# Antibody Fv variants against a DUF86 domain-containing protein

The antibody Fv covers a helical surface of a DUF86 domain-containing protein from Aquificota, where exposed tyrosines lie among charged and aliphatic side chains.

Target sequence: MTNSLLFLEDMLFRTLSKEIEERHREVLALYSHDLEITNIANSIKRLCDHIFEIYKGIPDPSRKLDENLYSTLYYLLKDMSITLYDLTIAEGEQLYYVISSAYQKLNGAANLLERLML

Starting Fv: VH: EVQLVESGGGLVKPGGSLRLSCAASGFKIKFYNMHWVRQTPEKRLEWVATITGKGGSTYFPDSVKGRFTISRDNAKNSLYLQMNSLRAEDTAVYYCARGQVDYRPDYPGYMEVWGQGTTVTVSS VL: DIVMTQTPLSLSVTPGQPASISCKSSQRVEDPDGLDELNWYLQKPGQSPQLLIYYAFLQFSGVPDRFSGSGSGTDFTLKISRVEAEDVGVYYCMQSLQYLLTFGGGTKVEIK

Co-folded model of the target and the binder:
Amino acid sequence: MTNSLLFLEDMLFRTLSKEIEERHREVLALYSHDLEITNIANSIKRLCDHIFEIYKGIPDPSRKLDENLYSTLYYLLKDMSITLYDLTIAEGEQLYYVISSAYQKLNGAANLLERLML
Amino acid sequence: EVQLVESGGGLVKPGGSLRLSCAASGFKIKFYNMHWVRQTPEKRLEWVATITGKGGSTYFPDSVKGRFTISRDNAKNSLYLQMNSLRAEDTAVYYCARGQVDYRPDYPGYMEVWGQGTTVTVSS
Amino acid sequence: DIVMTQTPLSLSVTPGQPASISCKSSQRVEDPDGLDELNWYLQKPGQSPQLLIYYAFLQFSGVPDRFSGSGSGTDFTLKISRVEAEDVGVYYCMQSLQYLLTFGGGTKVEIK
């Protein structure tokens, strides 16, 4: 159970890390001269990098990372990945509303992460 | 500020018709899945209709299919529910709800914003 | 149709005590991205529903951190770590995976 589950979870997080990197690069490529869009994409990336640090570098080796914590971190990363994807596919005026939604989700994610680290 | 304001509710006899309106402000409805959800006197929530942001596809449960029509006017930023052949079981508070931005067209998605509701009473 | 079954139907809680609400779906509600399309709403007295939790786990913006979601597959739970007077109302789960969108029957939370 534990070794196979830890290997599977590591593979899922590594795959999601690559997905987020790719989507972040795509947003920056599409909007390299738009300060608002690049700022939100970079804020999303920083939050995701922090979550990956939590996953990789649990500072107490005796601390168990329970199933709910793993699921919450994974779902949070996935929600952020979807948010980056939305920035790449939005058309015209729709982009404005996608940006608004991204701010709301980023703020919620940051608050949830802060609570989990306490 | 994002708001949804329903209107058009009232008392109507069985077999009658009623048209509900939902005025949206602070966002453009054309980019969102928009829904009608009703709350029965027993406090159950029942989904009634959806119109998608892109493509304008409509969806209904069997209980209202063929009797209700959902539409929107993007220029007026308004959503409508036309209710025909009303029955006593259609008595409810009707809420307009904004779904997610229509970037995942295969899934209805969760509802982010709700209006205050308008009451429809179907009684003899 | 995906049937959503909530328990309990009502819950009377001393202020400051935890509360737990169960929602079971008649089939799995996982989307192709691996997210459980299970959402929680609160309707306070005299108000319209408001979103609390989406994708089973994630708090909507502005929601107090005492609200948390858990579960997977078909079994989901909303927890309130420390119930406050303002948490009174009816809680609903909803699956958003597919039309026909379906809600649970509701759980009324009261202060005793």

All structures and binding effects here are computed, reflecting a prediction model's assessment of the interface rather than any measurement. Numbering is sequential along each chain. Antibody residues are marked heavy or light, and unmarked residues belong to the target. Each candidate makes one replacement in the parent sequence, the best design up to that point.

## Heavy Y110R

Heavy Y110 in CDR-H3 hydrogen-bonds to K105. With arginine here, the candidate scores far below the parent sequence. No reliable complex is predicted, possibly because a hydrogen-bond partner gives way to a positive charge facing the lysine.

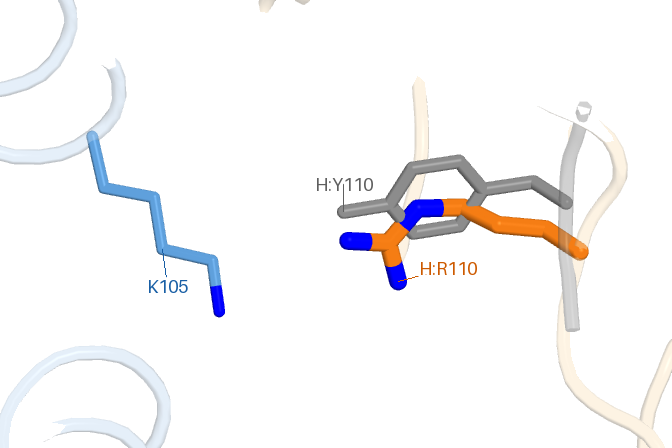
Heavy Y110R near K105, with the old side chain gray, the new one orange and target residues blue. These views use one predicted model apiece and draw its polar contacts as dashes; some don't hold up in repeat predictions, and the text doesn't count them.

## Light D33K

Light D33 in CDR-L1 rests against K78, and lysine reverses its charge. The predicted effect is strongly negative. The Fv's placement becomes uncertain, with repulsion from K78 a likely cause.

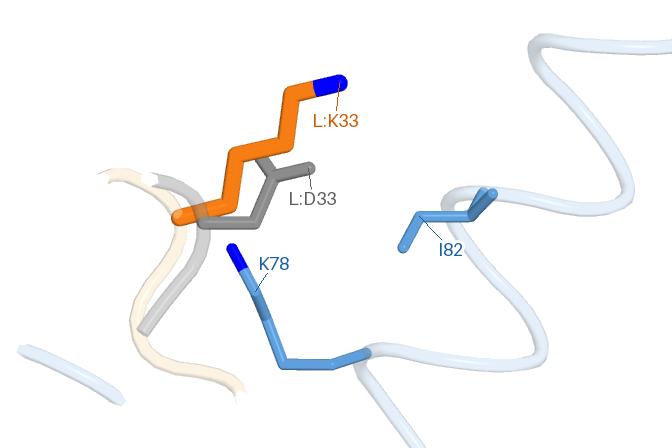
Light D33K with target K78 and I82.

## Light Y55I

Isoleucine replaces light Y55, a CDR-L2 residue that only grazes Y75 and D79. This candidate ranks far worse and yields no dependable binding geometry. The faint original contacts do not explain so large a drop.

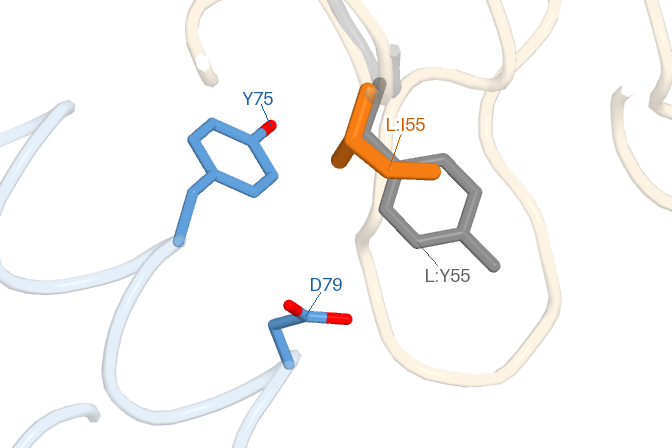
Light Y55I with target Y75 and D79.

## Heavy Y32F

Heavy Y32 in CDR-H1 lies against Y97, and phenylalanine removes just its hydroxyl. The candidate scores far above the parent sequence and takes its place.

The ring still meets Y97, while heavy V101 gains contact with V98 and S101. Heavy Y103 leaves D86, and heavy D102 approaches that like charge. The hydroxyl may have hindered close seating of the heavy-chain loops, with better packing now outweighing the repulsion.

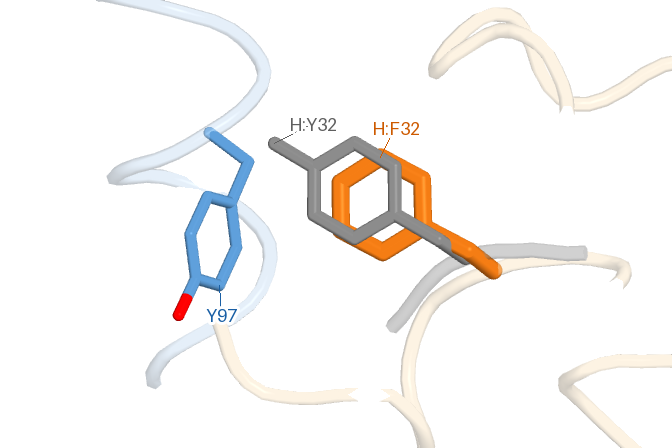
Heavy Y32F beside target Y97.

## Light F57W

In CDR-L2, light F57 contacts S71 and Y75. Enlarging it to tryptophan is predicted to be deleterious. The indole keeps both contacts and reaches N68, but light G34 and light D36 lose their backbone hydrogen bonds to Y75, and light D33 loses a salt bridge to K78. The added bulk probably displaces the neighboring CDR-L1.

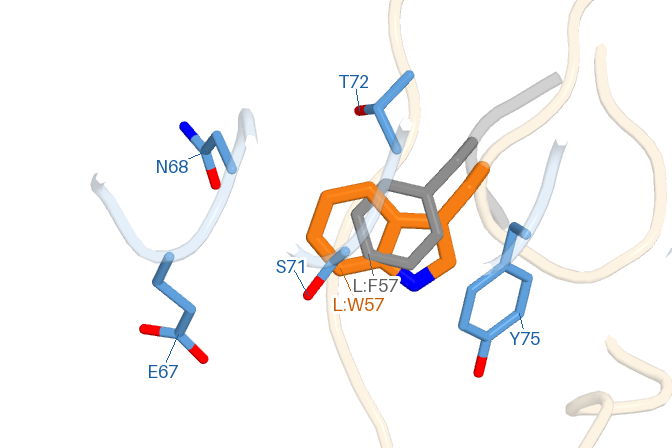
Light F57W among target E67, N68, S71, T72 and Y75.

## Light Y54N

The framework residue light Y54 leans on D79 and hydrogen-bonds to it. Asparagine is expected to hurt considerably, and the modelled complex is too uncertain to interpret. Although polar, the shorter side chain probably cannot reproduce tyrosine's reach or packing.

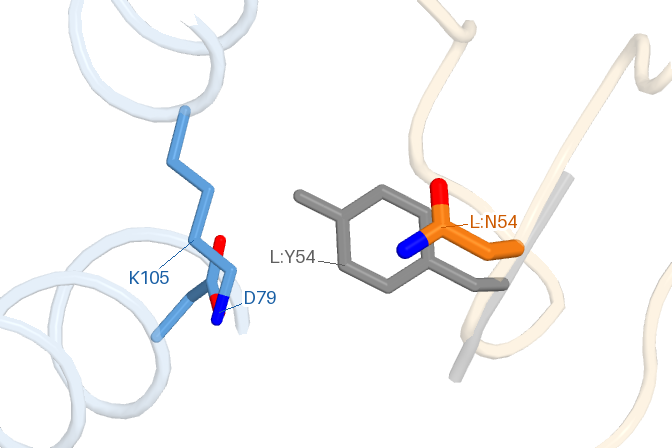
Light Y54N with target D79 and K105.

## Light L35K

Light L35 in CDR-L1 sits against Y75 and K78. Lysine at this position ranks far worse than leucine. No trustworthy arrangement emerges, plausibly because a nonpolar contact becomes a positive charge beside K78.

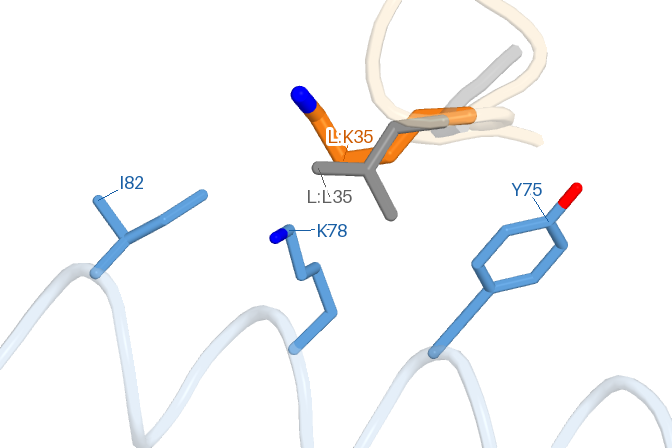
Light L35K near target Y75, K78 and I82.

## Heavy Y103T

Threonine replaces heavy Y103 in CDR-H3, which contacts I89 in the parent sequence. The predicted effect is positive, and the replacement is carried forward.

Heavy T103 hydrogen-bonds to D86 and fits against both D86 and Q94. Heavy D102 moves away from D86 and forms a backbone hydrogen bond to Q94. Farther off, light Y55 gains contact with D79, light D33 trades its K78 salt bridge for contact with I82, and heavy V101 leaves S101. A short hydroxyl side chain seems to suit this polar patch better than a large ring.

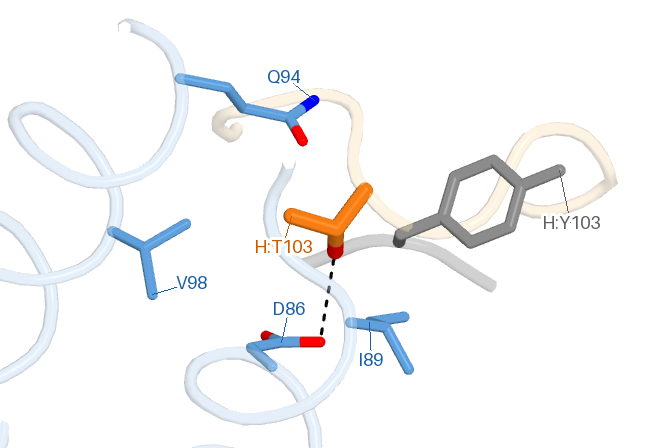
Heavy Y103T among target D86, I89, Q94 and V98.

## Light F57L

Light F57 now touches N68, S71, T72 and Y75. The leucine candidate ranks better and becomes the parent sequence. Light L57 retains only S71 and Y75, while light D33 recovers its salt bridge to K78. A smaller hydrophobic group may cover Y75 while leaving CDR-L1 room to settle.

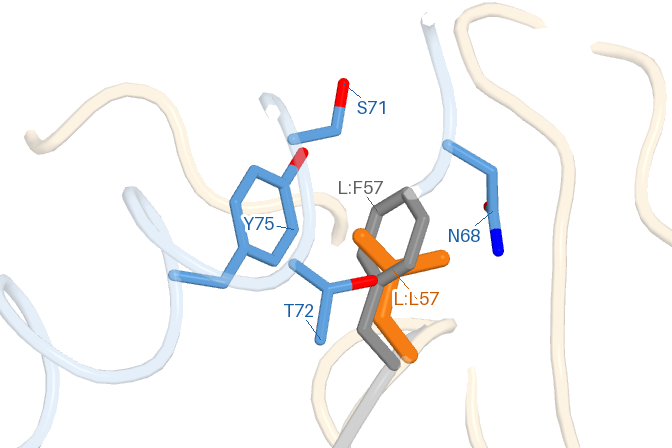
Light F57L with target N68, S71, T72 and Y75.

## Heavy F32I

Heavy F32 presents its ring to Y97. Exchanging it for isoleucine is predicted to be strongly deleterious. Isoleucine still reaches Y97, but heavy F27 loses that contact, heavy T103 leaves Q94, and a salt bridge between heavy R104 and D86 disappears. Hydrophobicity alone appears insufficient, and the flat ring may help position both loops.

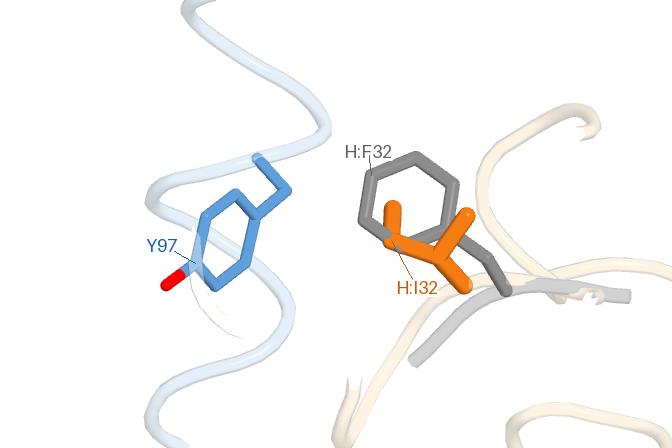
Heavy F32I beside target Y97.

## Light L57A

Light L57, which contacts S71 and Y75, is shortened to alanine. The result scores below the parent sequence. Alanine only brushes T72, Y75 and L112, and the backbone hydrogen bonds from light G34 and light D36 to Y75 are lost. Together with the aromatic variants, this suggests a preference for intermediate size.

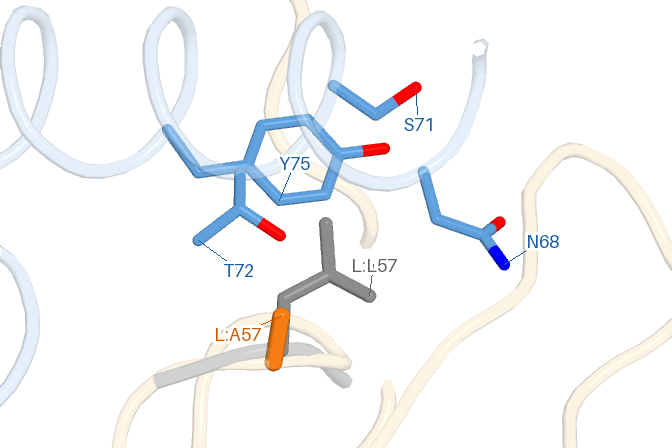
Light L57A with target N68, S71, T72 and Y75.

## Heavy F32N

Asparagine puts a small amide where heavy F32 meets Y97. The predicted effect is large and negative. Heavy N32 hardly reaches Y97, heavy D102 and heavy T103 lose their Q94 interactions, and the heavy R104 salt bridge to D86 breaks. As with isoleucine, removing the ring seems to unsettle CDR-H3.

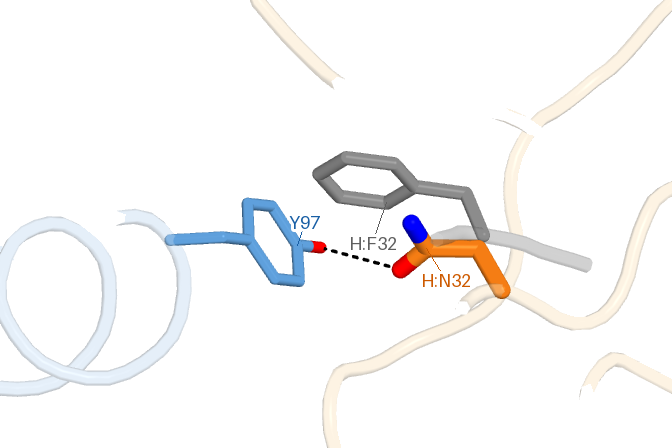
Heavy F32N beside target Y97.

## Light L35T

Light L35 spans Y75 and K78. Replacing it with threonine is expected to hurt. Of those contacts only Y75 remains, probably because threonine is too short to reach the hydrocarbon stem of K78.

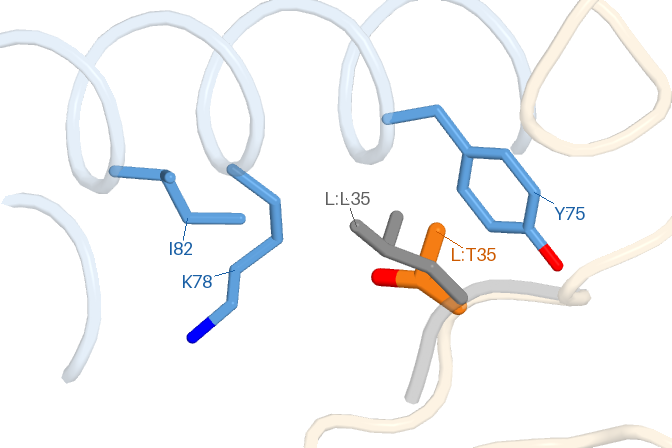
Light L35T near target Y75, K78 and I82.

## Light Y55M

Light Y55 now rests on Y75 and D79. Methionine is predicted to be roughly neutral, so the parent sequence keeps tyrosine. Both contacts persist, suggesting that a flexible chain can stand in for the ring. Branched isoleucine may fit less easily, though it is assessed in a different parent sequence.

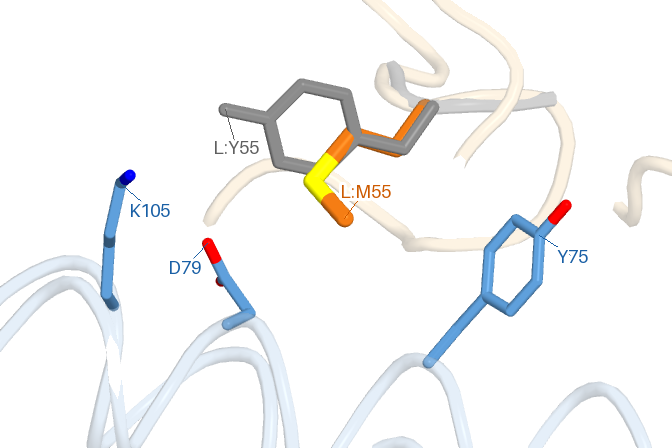
Light Y55M with target Y75, D79 and K105.

## Heavy Y32F + heavy Y103T + light F57L

The best design of the series combines these three replacements. It ranks far better than the start, and its interface is predicted with confidence.

Final Fv: VH: EVQLVESGGGLVKPGGSLRLSCAASGFKIKFFNMHWVRQTPEKRLEWVATITGKGGSTYFPDSVKGRFTISRDNAKNSLYLQMNSLRAEDTAVYYCARGQVDTRPDYPGYMEVWGQGTTVTVSS VL: DIVMTQTPLSLSVTPGQPASISCKSSQRVEDPDGLDELNWYLQKPGQSPQLLIYYALLQFSGVPDRFSGSGSGTDFTLKISRVEAEDVGVYYCMQSLQYLLTFGGGTKVEIK

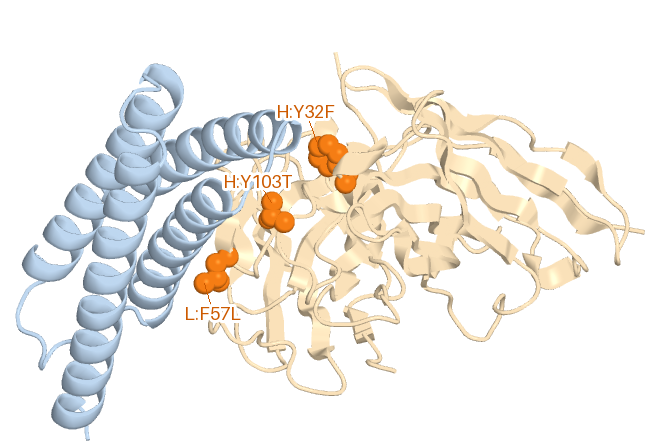
The whole final complex, with the target pale blue, the Fv pale orange and side chains that differ from the start as orange spheres.

## What the predictions favor

On the heavy chain, the modelled interface centers on Y97, surrounded by heavy F27, K28, F31, F32 and V101, with heavy K28 also pairing with E93. Heavy position 32 favors phenylalanine well above tyrosine, isoleucine or asparagine. Near D86 and Q94, the predictions favor a small hydrogen-bonding threonine at heavy 103, alongside the heavy R104 salt bridge.

On the light chain, the predicted interface gathers around Y75, K78 and D79. It favors aspartate at light 33, leucines at light 35 and 57, and tyrosine at light 54, while light 55 accepts tyrosine or methionine. The CDR-L1 backbone hydrogen bonds to Y75 appear worth preserving.

The predictions argue against positive charges facing K78 or K105, shorter polar residues at light 35 or 54, isoleucine at light 55, and either very large or very small side chains at light 57.